# Designing a minibinder against a PemK/MazF toxin

Our target was a type II toxin-antitoxin system PemK/MazF family toxin from Sphingomonas.

Target sequence: MLRRGDIIIASEKGPYAGKPRPWLVLQNSAFLDRPSSITVCMITSDALPSAFRIAVMPDDRNNLRDASIVLLDKILTIRDVAVDTVIGSLDDGTMTRVDDAARLWLNL

Starting binder: GGVPTEEARRFAERAAARLEAMGIEADEEVREALRRIASRVLRRAEELGLKTEEEVENAVLFFFMHGYMKVRDRENPTIADVLRVALEHLAQ

In silico complex, binder last:
């Protein structure tokens, strides 16, 4: 079962179609029991950090390959069948920063 | 660039400690690169929206690690290569 804060590898269709890539699960874990769709945001190594783009270093928990940026301005909904695997998760401290960035971006 | 400030030195030392905790030796060449990255991050902190010391420290570490990981598979990677790649990315 997926949880908020998990990092998944998934292939996105549409304008960002391409190779499987990492995404951060943002969806409330209470709504991840057999979901038909999953709210995520993009993870990339090719962006700059900011108040709404959170820097994350690779570690044994998240299993990212590179120094990465979590993009709270690139929130998407993907279908459950697009998920290939779960590679790890972000720690609670990093998720607090993600929460703050999401609130900033969405004016919540 | 200018001479790193006391503030840039403090952030570089914090980032160096985190590199060592990650298993990367932070010798004087690495520490000098971190000081130069920290100086550039501090000059752009407002533009990048970095408001807390934690955010600045994380950015310094990020730019160093960005360069470090981009050059690790080259034939003869150097800390000068790491710094150049880090500063090029930071300049975007």
């Amino acid at each position: 079962m997926l949880r908020r804060g998990d990092i998944i590898i998934a292939s996105e269709k549409g304008p960002y179609a391409g190779k499987p890539r990492p995404w951060l699960v943002l969806q409330n874990s209470a709504f991840l029991d057999r979901p038909s769709s999953i709210t995520v945001c993009m993870i990339t190594s090719d962006a700059l950090p900011s108040a709404f783009r959170i820097a994350v270093m690779p570690d044994d928990r998240n299993n990212l390959r590179d120094a990465s940026i979590v993009l709270l301005d690139k929130i998407l909904t993907i279908r459950d069948v697009a998920v290939d695997t779960v590679i790890g998760s972000l720690d609670d401290g990093t998720m607090t920063r993600v929460d703050d960035a999401a609130r900033l971006w969405l004016n919540l | 660039g200018g001479v790193p400030t006391e503030e840039a030195r403090r952030f570089a030392e914090r980032a160096a400690a985190r590199l060592e905790a990650m298993g990367i030796e932070a010798d004087e060449e690495v520490r000098e690169a971190l000081r130069r990255i920290a100086s550039r991050v501090l000059r752009r902190a407002e533009e990048l929206g970095l408001k807390t010391e934690e955010e600045v420290e994380n950015a310094v570490l990020f730019f160093f690690m960005h360069g470090y990981m981009k050059v690790r598979d080259r034939e003869n990677p150097t800390i000068a290569d790491v710094l150049r790649v880090a500063l090029e990315h930071l300049a975007q």

Every structure here was computed, and every statement about binding was inferred from those predictions, with nothing measured.

## The patch around the target's L48 and P49

Let's begin with L48P, in the binder's second helix. Predicted binding was weaker. The leucine had rested against the target's own L48, and with proline the model could not place the binder reliably. Proline probably both removed a hydrophobic contact and strained the helix, so the starting design remained the current lead.

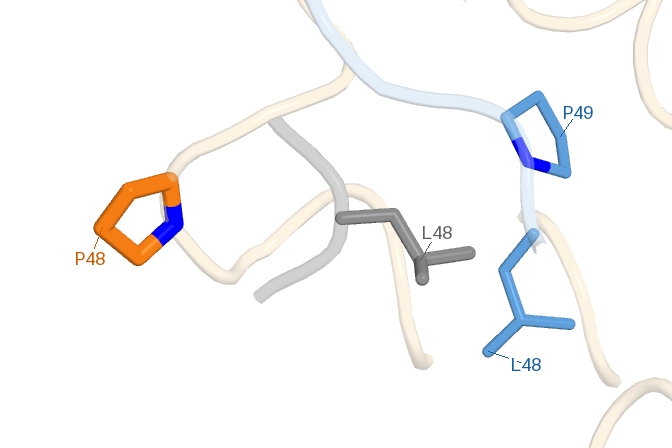
L48P overlaid on the earlier pose, with the old side chain in gray, the new one in orange and target residues L48 and P49 in blue. The close-ups each come from a single predicted structure, whose polar contacts are dashed; the text counts only contacts that most of the models share.

Next came F62N+H66S+H89L, which was less likely to bind, by the model. In the binder's third helix, F62 had nestled among target P49, A55, M57, A67, S68 and I69, while H66 hydrogen-bonded to the backbone of target S45. In the fourth, H89 had touched target D46 and L48 and bonded to the backbone of A47. The mutant had no dependable pose, and we cannot divide the blame among its mutations.

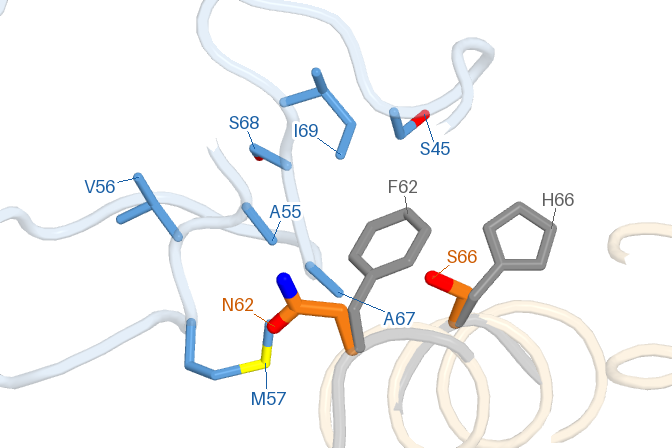
F62N+H66S overlaid on the earlier pose, near target residues including S45, A55, M57 and I69.

What about F63Y, in the third helix? It weakened predicted binding. The phenylalanine had lain against target L48 and P49, and adding just a hydroxyl left the binder's placement uncertain. That nonpolar patch may have offered the hydroxyl neither room nor a partner.

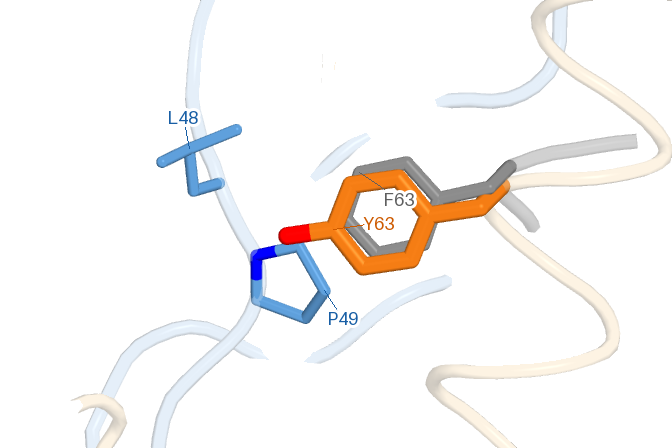
F63Y beside target L48 and P49.

With E55Q, earlier in the same helix, predicted binding became far stronger. The glutamate had made no consistent contact, whereas the glutamine met target A51, and binder M22 now reached target M57. Removing the charge plausibly made this side chain easier to settle against a nonpolar surface. This mutant became the current lead.

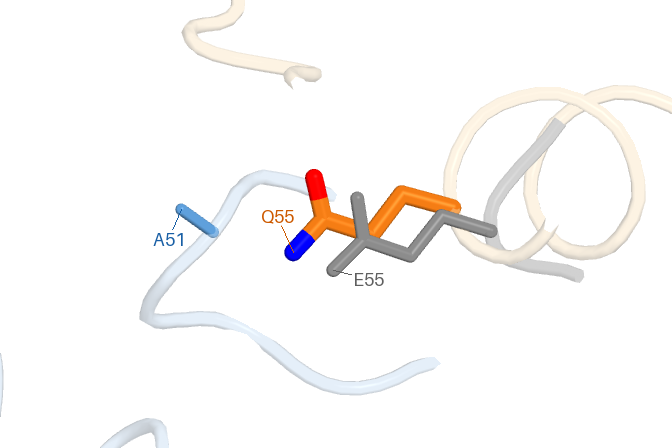
E55Q beside target A51.

## The central pocket and the flanking loops

On that background, F62M made the binder far less likely to bind, by the model. The ring had filled the pocket lined by target P49, A55, M57 and A67 through I69, and methionine gave no trustworthy complex. Being hydrophobic was apparently insufficient here, perhaps because a flexible chain lacks a ring's broad face.

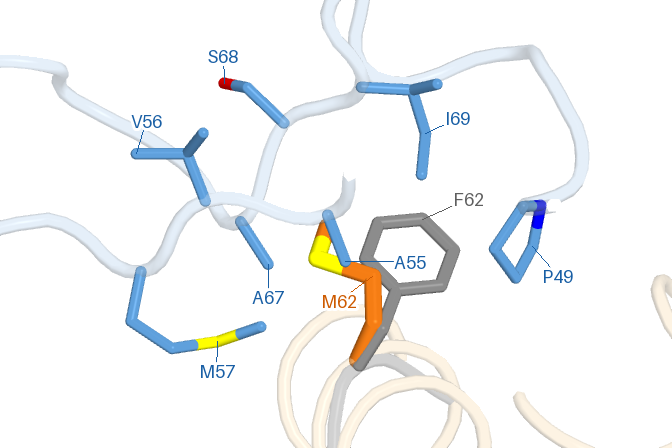
F62M overlaid on the earlier pose, among target residues including P49, A55, M57 and I69.

G49A+L50S+M69G left predicted binding about the same. In the binder's loop, position 49 traded a backbone hydrogen bond with target A51 for contact with target S50, which position 50 let go. In the third helix, M69 had covered target P58, D66 and A67, while glycine only grazed D66.

Elsewhere, binder M22 and Q55 lost their contacts and binder L48 shifted to target P49, but binder K70 and D73 gained salt bridges to target D46 and R65, respectively. Gains and losses may have cancelled, and the mutations were not kept.

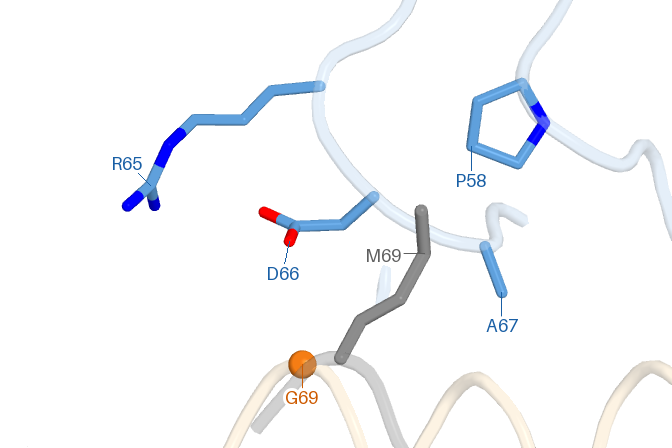
M69G beside target P58, R65, D66 and A67.

Back in the second helix, L48S gave far weaker predicted binding. Where leucine had met target L48, a small polar serine left the model unsure how the proteins fitted together. Taken with the proline result, this suggested that the leucine's hydrophobic bulk mattered, either for the contact or for the binder's own fold.

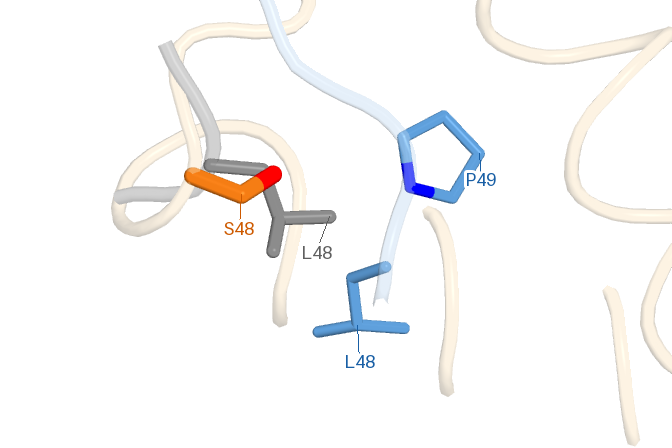
Binder mutation L48S beside target L48 and P49.

The R72K mutant was less likely to bind, by the model. From the third helix, arginine had formed a salt bridge with target D66 and a hydrogen bond to the backbone of target R65, despite that residue's like charge. Lysine held neither, and binder M69 lost its contacts too. The charge was unchanged, so arginine's reach and hydrogen-bonding geometry were probably what counted.

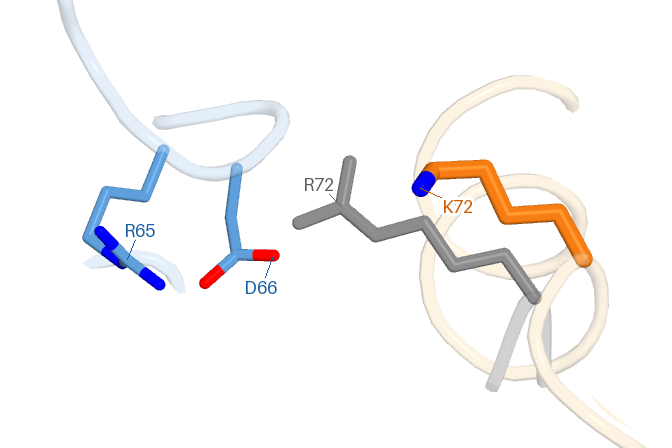
R72K beside target R65 and D66.

For A59V+F62Y+M65H, all in the third helix, predicted binding was weaker. Valine kept alanine's contact with target P49. Tyrosine hydrogen-bonded to the backbones of target S45 and A47 but gave up A55, M57 and S68. Histidine stayed against target M57, added D66 and A67, and bonded to the A67 backbone.

Among other shifts, binder G49 and L50 lost their hold on target A51 and S50. The new hydrogen bonds apparently did not repay what was lost, though no single mutation can be held responsible.

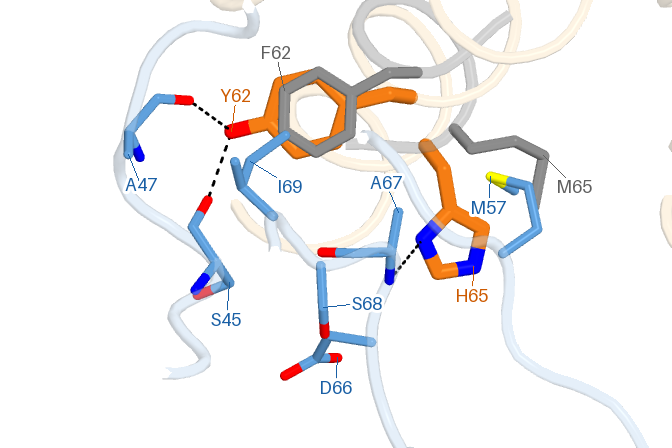
F62Y+M65H with target residues including S45, A47, M57, D66 and A67.

## The charged rim and the pocket it borders

E54D, near the start of the third helix, made little difference to predicted binding. Glutamate had both leaned on target R97 and formed a salt bridge with it. The shorter aspartate kept the bridge, which may have been enough, even with binder R18 now near the like charge of R97. The current lead kept its glutamate.

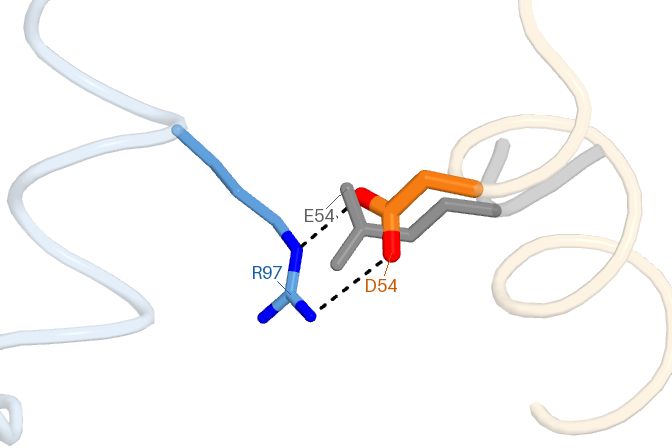
E54D beside target R97.

Then came M69D, and the binder was more likely to bind, by the model. Methionine had spread across target P58, D66 and A67. Aspartate stayed against D66 and hydrogen-bonded to the A67 backbone, while binder K70 gained a salt bridge to target D46. You might expect neighbouring aspartates to repel, but the new polar contacts seem to have outweighed that cost. The current lead now carried E55Q+M69D.

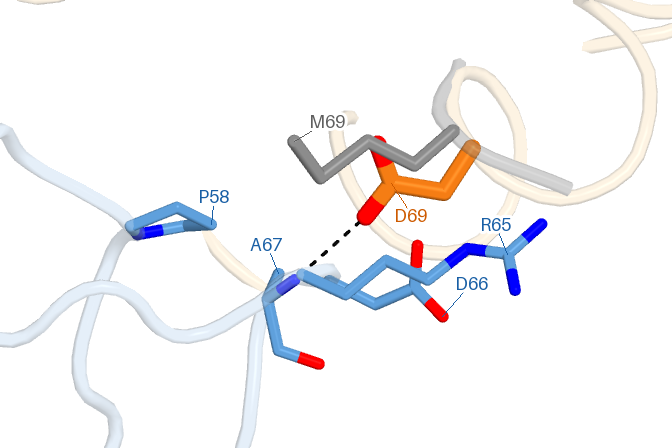
M69D beside target P58, R65, D66 and A67.

Predicted binding was far weaker with F62T. Once the ring that spanned the pocket from target P49 to I69 was gone, the model found no convincing arrangement. Threonine was presumably too small to fill that space, and its branched side chain also suits helices poorly.

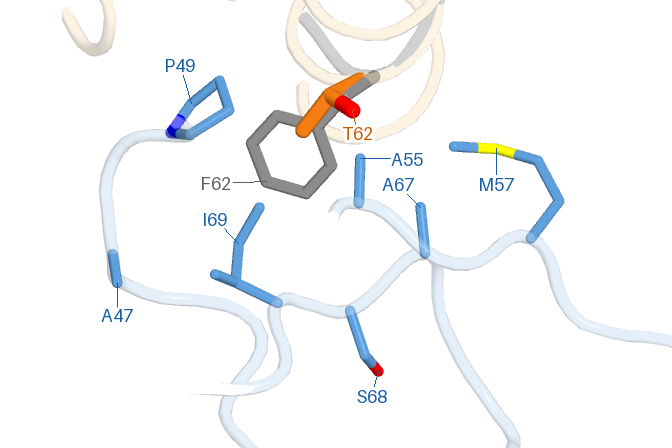
F62T overlaid on the earlier pose, among target residues including P49, A55, M57 and I69.

## The binder's surface and the target's S45 to A51 loop

G2P+R40Q+K51E was about as likely to bind as the current lead, by the model. Binder positions 2 and 51 lay in loops and position 40 in the second helix. None engaged the target consistently before or after, which probably explains the result, and none of these mutations was carried forward.

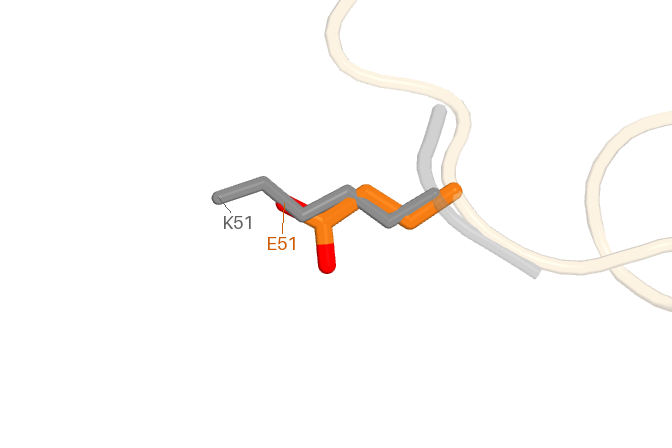
K51E, with no target residue close enough to be drawn.

Q55Y made predicted binding far weaker. In the current lead, the glutamine only brushed target A51, yet tyrosine left the binder without a reliable placement. So light a contact does not explain so large a loss. One reading, consistent with the earlier glutamate, is that this spot tolerated neither a negative charge nor a bulky ring.

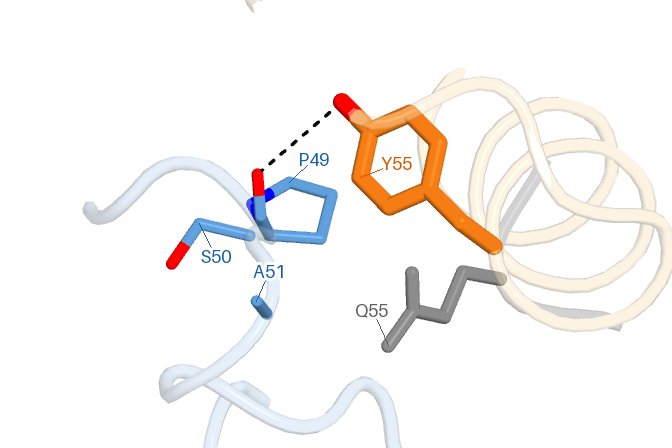
Q55Y beside target P49, S50 and A51.

Now consider H66N, which the model rated far less likely to bind. Histidine had hydrogen-bonded to the backbone of target S45, and asparagine did too. The contacts therefore leave this result unexplained, although the histidine ring's shape may have mattered.

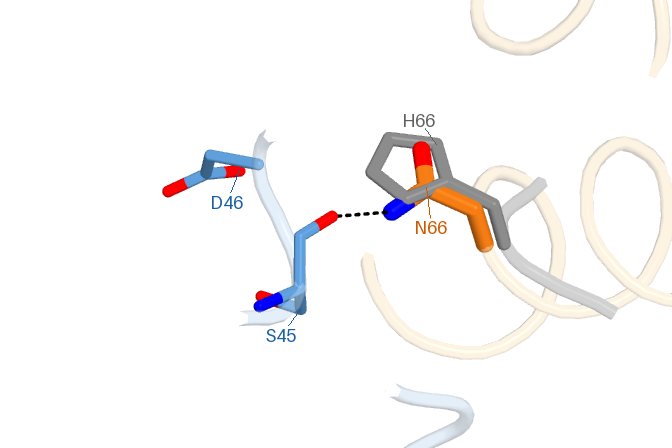
H66N beside target S45 and D46.

On its own, K51E left predicted binding essentially unchanged. Neither lysine nor glutamate at this binder loop position held on to the target, in agreement with the earlier combined mutant. The lysine stayed.

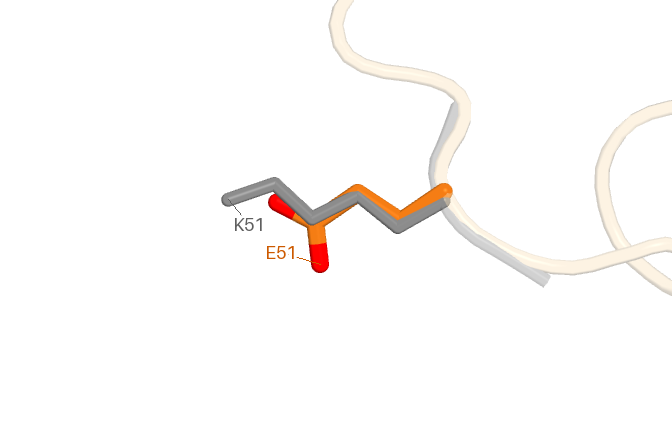
K51E as a single mutation, with no target residue near enough to show.

Another charge reversal, R43E, gave much the same predicted binding as the current lead and was set aside. This position in the second helix made no lasting target contact with either side chain, so its charge probably mattered little to the interface.

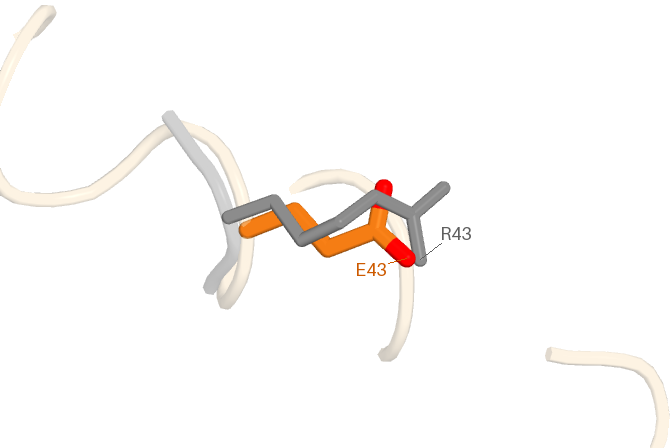
R43E, with no target residue within drawing range.

## Around the target's A55 and M57

With L19A+N58G+Y68R, predicted binding grew stronger. Binder positions 19, in the first helix, and 68, in the third, had no persistent target contact before or after. N58 had skimmed target A55 and R97, and glycine skimmed A55 and M57 instead.

These contacts hardly explain the gain. The helices may have settled differently, but no mutation was tested alone, so none gets the credit. All three joined the current lead.

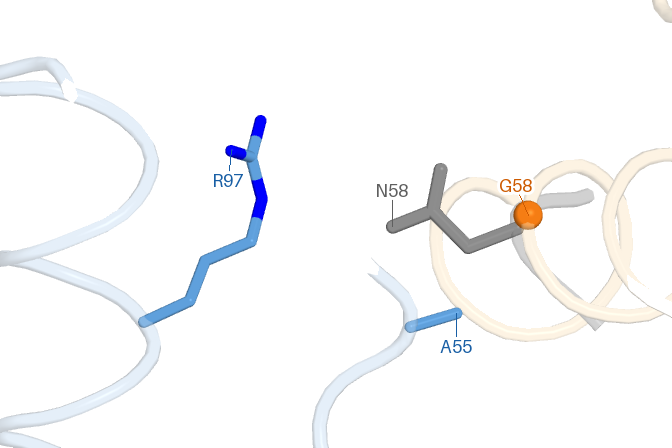
N58G beside target A55 and R97.

F62W left the binder about equally likely to bind, by the model. Tryptophan kept the pocket contacts except target P49 and added a hydrogen bond to the backbone of target S68. Binder L48 moved from target L48 to P49 and made a backbone hydrogen bond with S50. Binder Q55 reached target R97, while binder G49 and L50 lost their contacts. The pocket could apparently accept a larger ring with some rearrangement, but phenylalanine was retained.

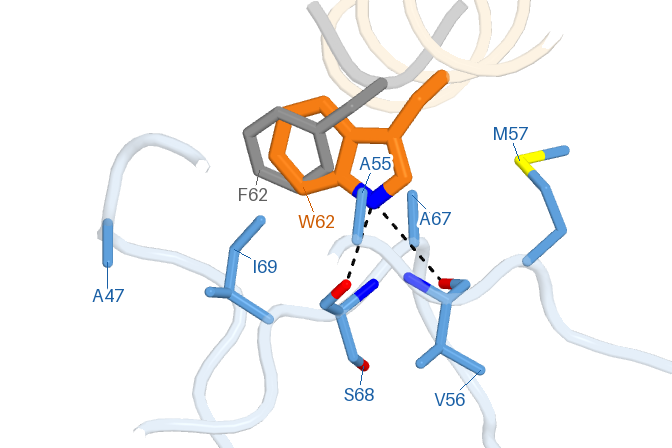
F62W among target residues including A55, M57, A67, S68 and I69.

## The interface as a whole

The best design carried L19A+E55Q+N58G+Y68R+M69D. Its predicted binding was far stronger than that of the starting design, and its interface was modelled with confidence.

Final binder: GGVPTEEARRFAERAAARAEAMGIEADEEVREALRRIASRVLRRAEELGLKTEEQVEGAVLFFFMHGRDKVRDRENPTIADVLRVALEHLAQ

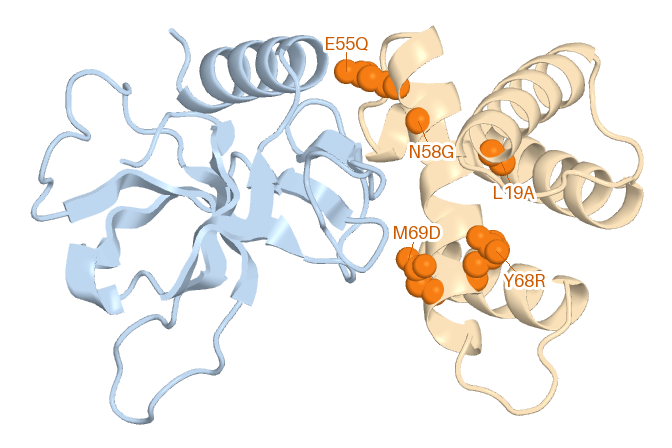
The final complex, with the target in pale blue, the binder in pale orange and the side chains that differ from the start as orange spheres.

So what did this target want? The predictions favored an aromatic ring at binder position 62, in the pocket around target A55, M57 and I69. Phenylalanine and tryptophan both served, methionine and threonine did not, and asparagine and tyrosine appeared only in combinations with weaker predicted binding. Around that ring, binder L48 and F63 covered the target's L48 and P49 patch, while binder M22, L61 and M65 gathered on target M57.

At the rim, the model favored glutamine at binder position 55, histidine at 66 for the target's S45 backbone, aspartate at 69 for its A67 backbone, and arginine at 72 for its D66. Either acidic residue at binder position 54 could pair with target R97. L19A+N58G+Y68R was favored as a set, whereas charge changes away from the interface made little difference.

The predictions argued against proline or serine at binder position 48, tyrosine at 55 or 63, and glutamate at 55. They also warned against trusting a swap because it looks conservative: R72K kept the charge and H66N kept the hydrogen bond, yet both weakened predicted binding.